# Fitting a minibinder to a PIN family toxin

An isoleucine projects from a helix in the middle of this binding site, offering a branched, nonpolar side chain for a partner to cover. It belongs to our target, a putative PIN family toxin component of a toxin-antitoxin system from Cyanobacteriota. All structures and binding effects described here are computed predictions, not laboratory measurements.

Target sequence, possibly a single domain of the protein: MMSKLRVILDTNVLISGLLSRSSIPQQVFDYVISSAILLMSEPTNAELERVLAKPKFDKYISLERRIKFFASITNRAELVAIDSSIDICRDPNDNKFLDLAISGKSDYIITGDNDLLVLHPFREVSILSPQDYLSLIHA

Starting minibinder, 75 residues: MVAFKFKFKIGSFELEITVYVRYENGKKVITIPEKVEELREEETSEQIEEEKKKIRFFVRFVIRIVKEIFLKEEE

A model of the two together, with the target as the first chain:
């Protein structure tokens, strides 16, 4: 029996998957939920809360769909206590994903953010785009 | 007046969140009571503590998005 990989999806990947059913981010989300361990922390959860509640999504995603989506992540994700304080990202808001990766012993961070992607490889963590990750798991 | 009611299960807990909307002195007032019921005690205390933390985050999110939608509709 092989242990499941530990994966972080950045906030925009999660939102993009919710917005488009056949998109690459949605396929990554579906794979991670079914075959990997999704990691979240209090800071990354708080960011998802803020972004998912933005008024710009009111016309595209109903209240009930956003609540159900957040519930599904909450119920499935492993909640990691953060024990590091990394400060190397060009955008300080991205450091929370590195903290989560180290504290949670993540195998992957999946992101479209170039500020994170340029840090690959970060210690033992692979930082990949959704497309590159999807190609890897389908190889 | 009930705007909506949502039931959700997180681990060994069941949540019921009800959104009430009423008008008081011409202003919209929103009340969001929640009920949290523990369904079983088969989980370890570590698992229960993680589940309680998740419930707190979920309730916080529901309150935020309901307020965003129902209070900002008047702006």
């Amino acid at each position: 029996m092989m242990s499941k990989l530990r994966v972080i999806l950045d906030t925009n990947v999660l939102i993009s998957g919710l917005l488009s059913r056949s998109s690459i981010p949605q396929q990554v989300f579906d794979y991670v939920i079914s075959s990997a361990i999704l990691l979240m922390s209090e800071p990354t959860n708080a960011e998802l809360e803020r972004v998912l509640a933005k008024p710009k999504f009111d016309k595209y995603i109903s209240l009930e769909r956003r609540i159900k989506f957040f519930a599904s992540i909450t119920n499935r994700a492993e909640l990691v206590a953060i024990d590091s304080s990394i400060d190397i990202c060009r955008d300080p808001n991205d450091n929370k994903f590195l903290d989560l990766a180290i504290s949670g012993k993540s195998d992957y961070i999946i992101t479209g953010d170039n500020d994170l992607l340029v840090l690959h490889p970060f210690r033992e963590v692979s930082i990949l785009s959704p497309q590159d990750y999807l190609s890897l798991i389908h190889a | 007046m009930v705007a909506f009611k949502f039931k959700f299960k997180i681990g060994s807990f069941e949540l019921e969140i009800t959104v009430y909307v009423r008008y008081e002195n011409g202003k919209k007032v929103i009340t969001i009571p929640e009920k949290v019921e523990e369904l079983r005690e088969e989980e370890t205390s570590e698992q229960i503590e993680e589940e309680k933390k998740k419930i707190r985050f979920f309730v916080r999110f529901v309150i935020r998005i309901v307020k965003e939608i129902f209070l900002k509709e008047e702006e």

That isoleucine, Ile67, forms a hydrophobic patch with the target's Leu63, Phe70 and Ala71, bordered by charged residues such as Glu49 and Asp58. The binder meets this surface with its helix and first strand. Each round makes replacements in the parent sequence, meaning the best design so far.

## Round 1: R60K+V62A

The R60K+V62A variant is predicted to lose much of its affinity. In the parent's helix, Arg60 forms a salt bridge with target Glu49, and Val62 rests against target Ile67. Lysine keeps the charge but lacks arginine's broad hydrogen-bonding group, while alanine covers less surface. Either could matter, but the variant has no reliable pose to inspect, and both are dropped.

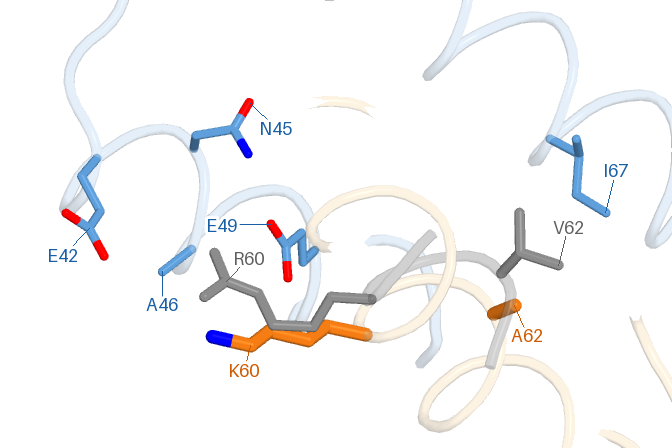
R60K+V62A overlaid on the parent's pose, with old side chains in gray, new ones in orange, and target residues, including Glu49 and Ile67, in blue. The close-ups each come from a single predicted structure, whose polar contacts are dashed; the discussion ignores those that don't recur across predictions.

## Round 2: K9Q+K54S

In the K9Q+K54S variant, the modelled interaction is greatly weakened, so the parent stays. Binder Lys9 only grazes target Asn75, whereas binder Lys54 hydrogen-bonds to the backbone of target Thr74 and Ala77 and lies against Leu79. Serine is probably too short to do the same, though the new geometry is uncertain.

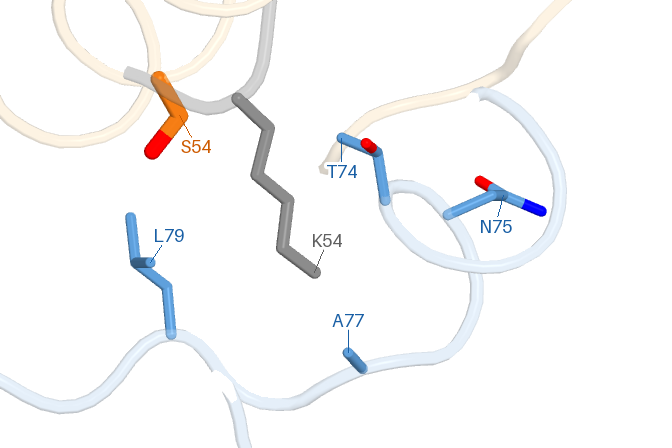
K54S beside target Thr74, Asn75, Ala77 and Leu79.

## Round 3: F4V+F6H

Following F4V+F6H, the complex is predicted to be about equally stable. On the first strand, Val4 keeps the contact Phe4 makes with target Leu63 and adds Ile67, while His6 trades target Ile67 for Lys68. These positions seem tolerant, but the pair offers no clear gain and is not kept.

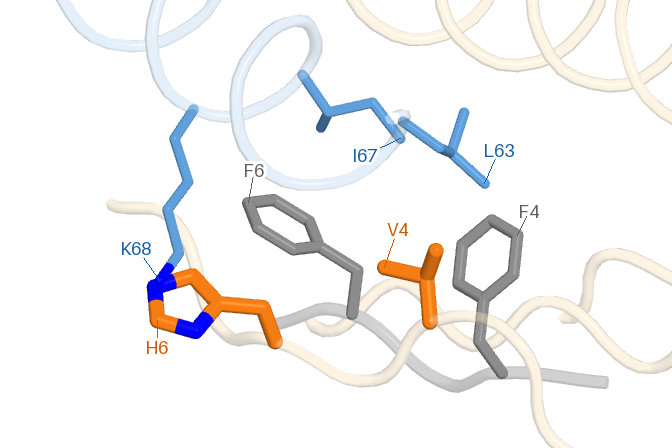
F4V+F6H near target Leu63, Ile67 and Lys68.

## Round 4: F4V+R60Y

The F4V+R60Y variant is expected to bind far less avidly than the parent sequence, and is discarded. It cannot be placed on the target with confidence. Since F4V is tolerated in round 3, suspicion falls on binder Tyr60, whose neutral ring cannot form a salt bridge with target Glu49.

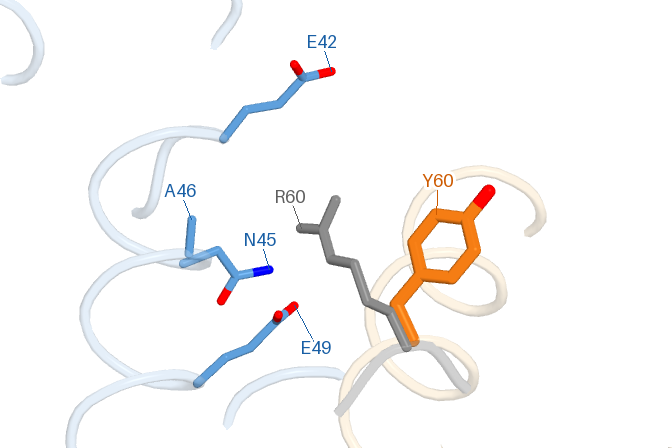
R60Y among target Glu42, Asn45, Ala46 and Glu49.

## Round 5: K54F+V62S

Consider K54F+V62S. Relative to the parent sequence, predicted affinity is sharply lowered, and neither replacement is kept. Phenylalanine cannot donate lysine's hydrogen bonds to the target backbone, and serine puts a polar group where valine meets target Ile67. With no dependable pose, both remain plausible causes.

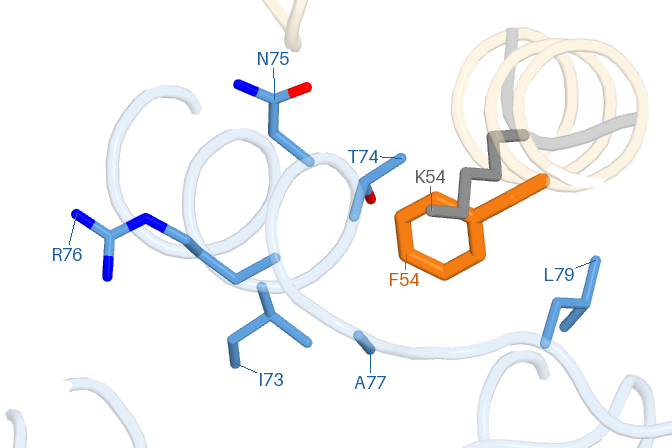
K54F overlaid on the parent's pose, near target Thr74, Ala77 and Leu79.

## Round 6: F6E+R64Y

With F6E+R64Y, computed binding comes out about equal to that of the parent, which stays. Binder Glu6 leaves target Ile67 and forms a salt bridge with Lys68, but also approaches the like-charged Glu64. Binder Tyr64 retains arginine's contact with target Ala53 and loses Arg50. The gains and losses may simply cancel.

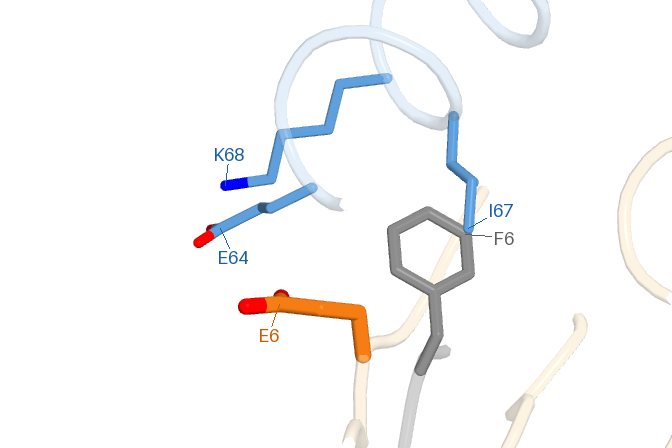
F6E beside target Glu64, Ile67 and Lys68.

## Round 7: F61W+E68Q

The F61W+E68Q variant is predicted to suffer a large loss of affinity and is set aside. Binder Phe61 nestles among target Glu49, Leu52, Arg66, Ile67 and Phe70, where tryptophan may be too bulky. Neutralizing binder Glu68, which touches target Pro55 near the acidic Asp58, looks milder, but no trustworthy structure confirms this reading.

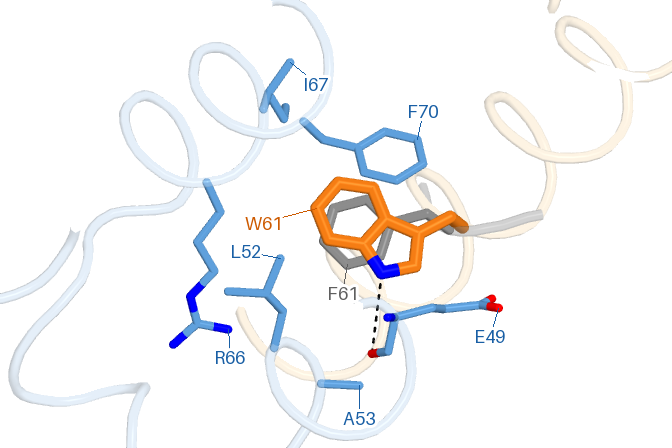
F61W with target Glu49, Leu52, Arg66, Ile67 and Phe70.

## Round 8: F58Y+R64M

In the F58Y+R64M variant, the predicted interaction is much weaker, leaving the parent unchanged. Binder Phe58 lies on target Ile67, Phe70 and Ala71, a nonpolar surface where tyrosine's hydroxyl might be buried without a partner. Methionine also removes a charge from the binder's helix. The bound arrangement is unresolved, and the two effects cannot be separated.

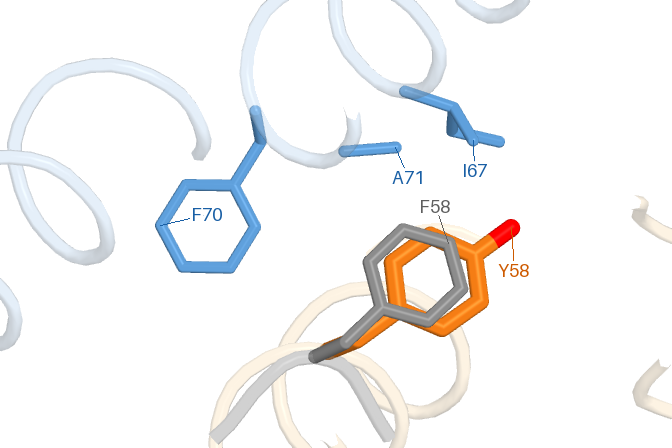
F58Y facing target Ile67, Phe70 and Ala71.

## Round 9: I10M+F61Y

Following I10M+F61Y, the modelled complex is far less stable, and the pair is dropped. No convincing pose emerges. Binder Ile10 only brushes target Thr74 and Asn75, so the added hydroxyl at the enclosed binder position 61 is the likelier cause. Together with round 7, this suggests a pocket with little room beyond phenylalanine.

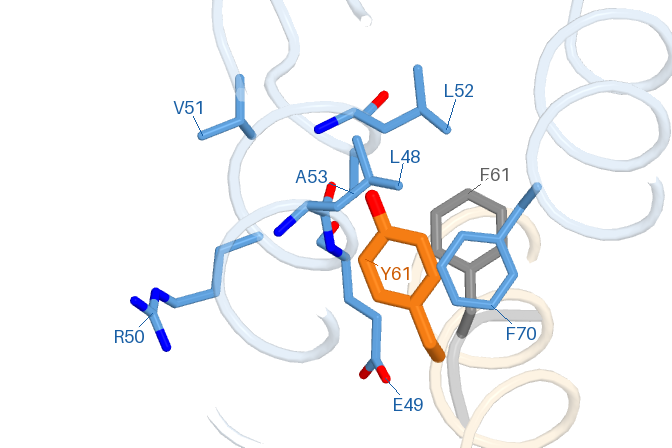
F61Y overlaid on the parent's pose, among target Glu49, Leu52, Ala53 and Phe70.

## Round 10: V21I+I65L

The V21I+I65L variant is expected to bind more avidly, and it becomes the parent sequence. Binder position 21, on the second strand, has no lasting target contact before or after. On the helix, Leu65 keeps isoleucine's contacts with target Ala53, Leu63 and Arg66, though here it misses Ile67. The contacts do not explain the gain. Leucine's greater preference for helices may help, as might altered packing within the binder around Ile21.

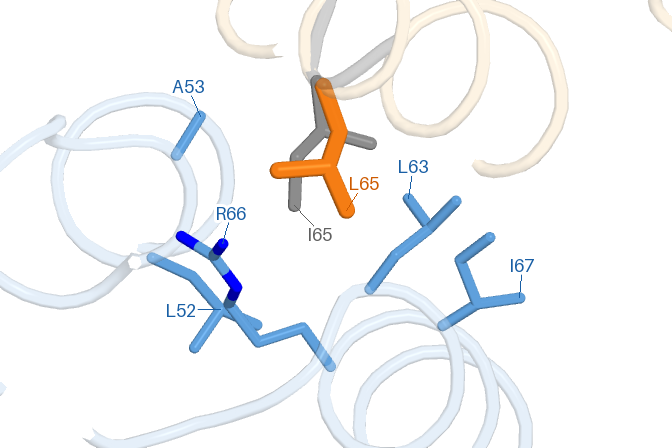
I65L among target Ala53, Leu63, Arg66 and Ile67.

## Round 11: F8W+E68I

Consider F8W+E68I. Computed affinity falls far below that of the parent, which is retained. Binder Phe8 covers target Ile67 and Ala71, where a larger ring might not fit. Isoleucine at binder position 68 removes a negative charge near target Asp58, but its branching may suit the helix less well. Without a credible pose, these are conjectures.

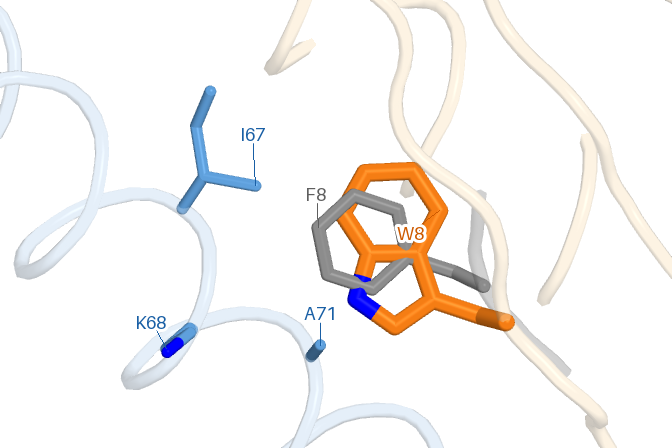
F8W near target Ile67, Lys68 and Ala71.

## Round 12: E41K+F58I

With E41K+F58I, predicted binding comes out much stronger, and both replacements join the parent sequence. Where binder Phe58 touches target Ile67, Phe70 and Ala71, Ile58 meets Ala71 and Thr74. Other contacts shift too: binder Phe4 and Phe6 reach target Glu64 and binder Ile10 moves onto target Asn75, while binder Lys54 loses its hydrogen bond to target Thr74.

A smaller hydrophobic side chain may let the binder settle more comfortably. Its loop position 41 makes no persistent target contact with either residue, but the charge reversal could still contribute, so the credit belongs to the pair.

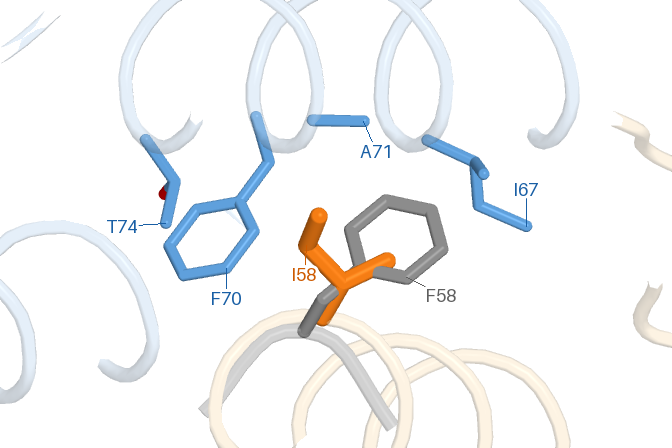
F58I beside target Ile67, Phe70, Ala71 and Thr74.

## Round 13: E38Q+E68R

The E38Q+E68R variant is predicted to keep roughly the parent's affinity, and is not adopted. Binder position 38, on the fourth strand, stays out of steady contact. Binder Glu68 only skims the target, whereas Arg68 forms a salt bridge with target Asp58, hydrogen-bonds to the Ala53 backbone and leans on Pro55. Repulsion from target Arg66 may offset these gains, as may lost contacts with target Leu63 and Ile67.

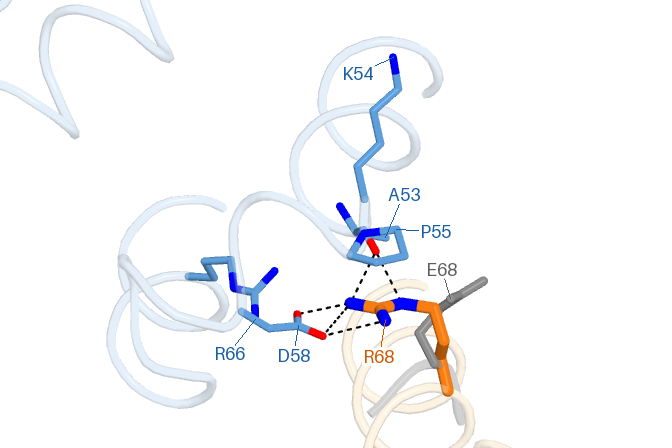
E68R near target Ala53, Pro55, Asp58 and Arg66.

## Round 14: F4L+E68R

In the F4L+E68R variant, the modelled interaction is essentially preserved, and the parent stands. Binder Arg68 repeats its contacts from round 13. Binder Leu4 holds on to target Leu63 but gives up Glu64, again suggesting that this strand position does not need an aromatic ring.

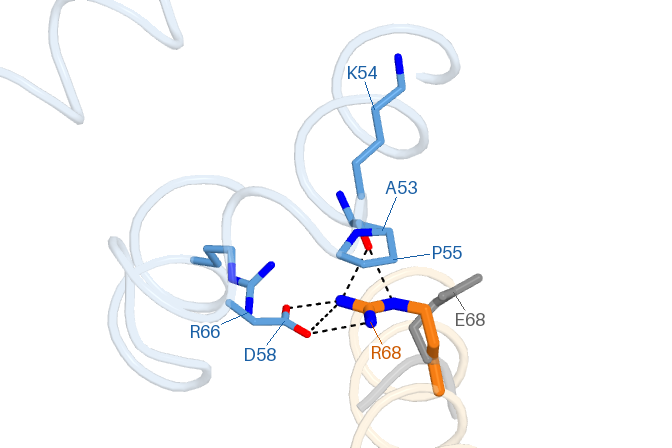
E68R with target Ala53, Lys54, Pro55, Asp58 and Arg66.

## Round 15: E68R+F70Y

Following E68R+F70Y, the computed complex is about as stable as before, so neither replacement carries forward. Binder Arg68 makes the same contacts again, and binder Tyr70 rests on target Leu63, which phenylalanine hardly reaches. Meanwhile, binder Phe6 loses target Leu63, and binder Phe8 and Leu65 lose target Ile67. Contacts at the rim seem to come at the expense of central ones.

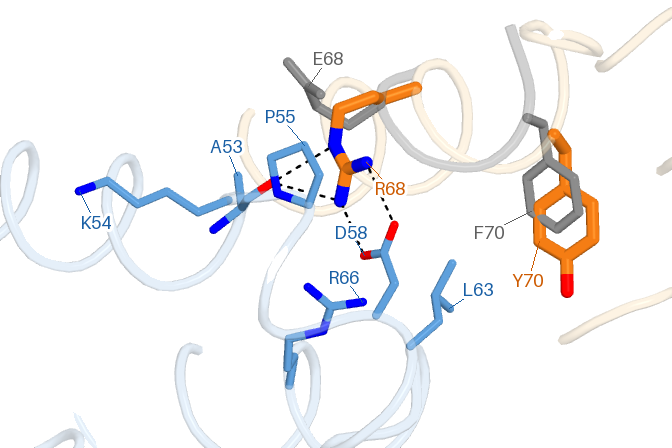
E68R+F70Y near target Pro55, Asp58, Leu63 and Arg66.

## Round 16: I10R+R64E

The I10R+R64E variant is expected to bind far less avidly than the parent sequence, and is dropped. Binder Arg10 keeps the contact with target Asn75 and adds a hydrogen bond. In this parent, however, Arg64 forms a salt bridge with target Glu49, and the glutamate replacing it scarcely meets the target. Neutral tyrosine is tolerated here in round 6, on an earlier parent, so placing an acid near target Glu49 may matter as much as losing the bridge. A cost from I10R cannot be excluded.

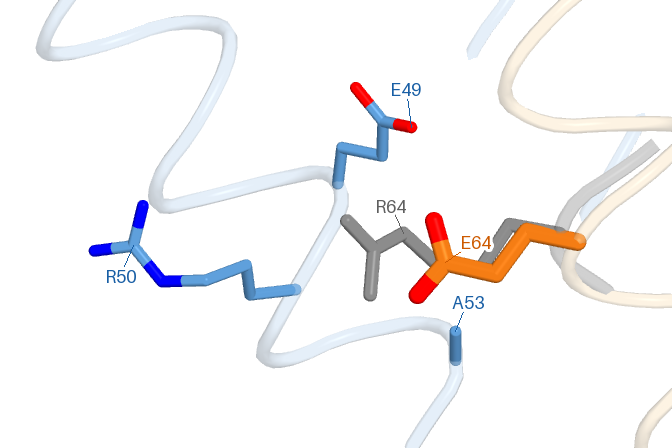
R64E beside target Glu49, Arg50 and Ala53.

## What this target wants from a binder

The best design overall carries V21I+E41K+F58I+I65L. Its modelled interface is confident, and it is predicted to bind far more strongly than the starting design.

Final sequence: MVAFKFKFKIGSFELEITVYIRYENGKKVITIPEKVEELRKEETSEQIEEEKKKIRFIVRFVIRLVKEIFLKEEE

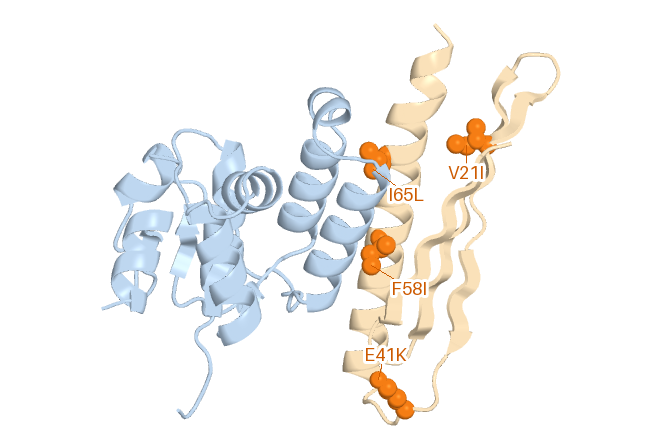
The whole final complex, with the target in pale blue, the binder in pale orange and side chains that differ from the start as orange spheres.

The predictions favor a hydrophobic helix face over target Ile67 and its neighbors: phenylalanine at binder position 61, surrounded by the aliphatic Ile58, Val62, Leu65 and Ile69. The binder's first strand extends this cover through Phe8, while its positions 4 and 6 accept more variety.

Around that core, they favor long, positive side chains, with binder Lys54 reaching the target backbone near Ala77, and binder Arg60 and Arg64 pairing with target Glu49. Extra salt bridges from binder positions 6 or 68 bring no clear predicted gain.

The changes to avoid in the binder appear to be larger or hydroxyl-bearing rings at 58 and 61, small residues at 62, loss of Lys54 or Arg60, and an acid at 64. Because every round pairs its replacements, each of these single-position preferences remains an inference.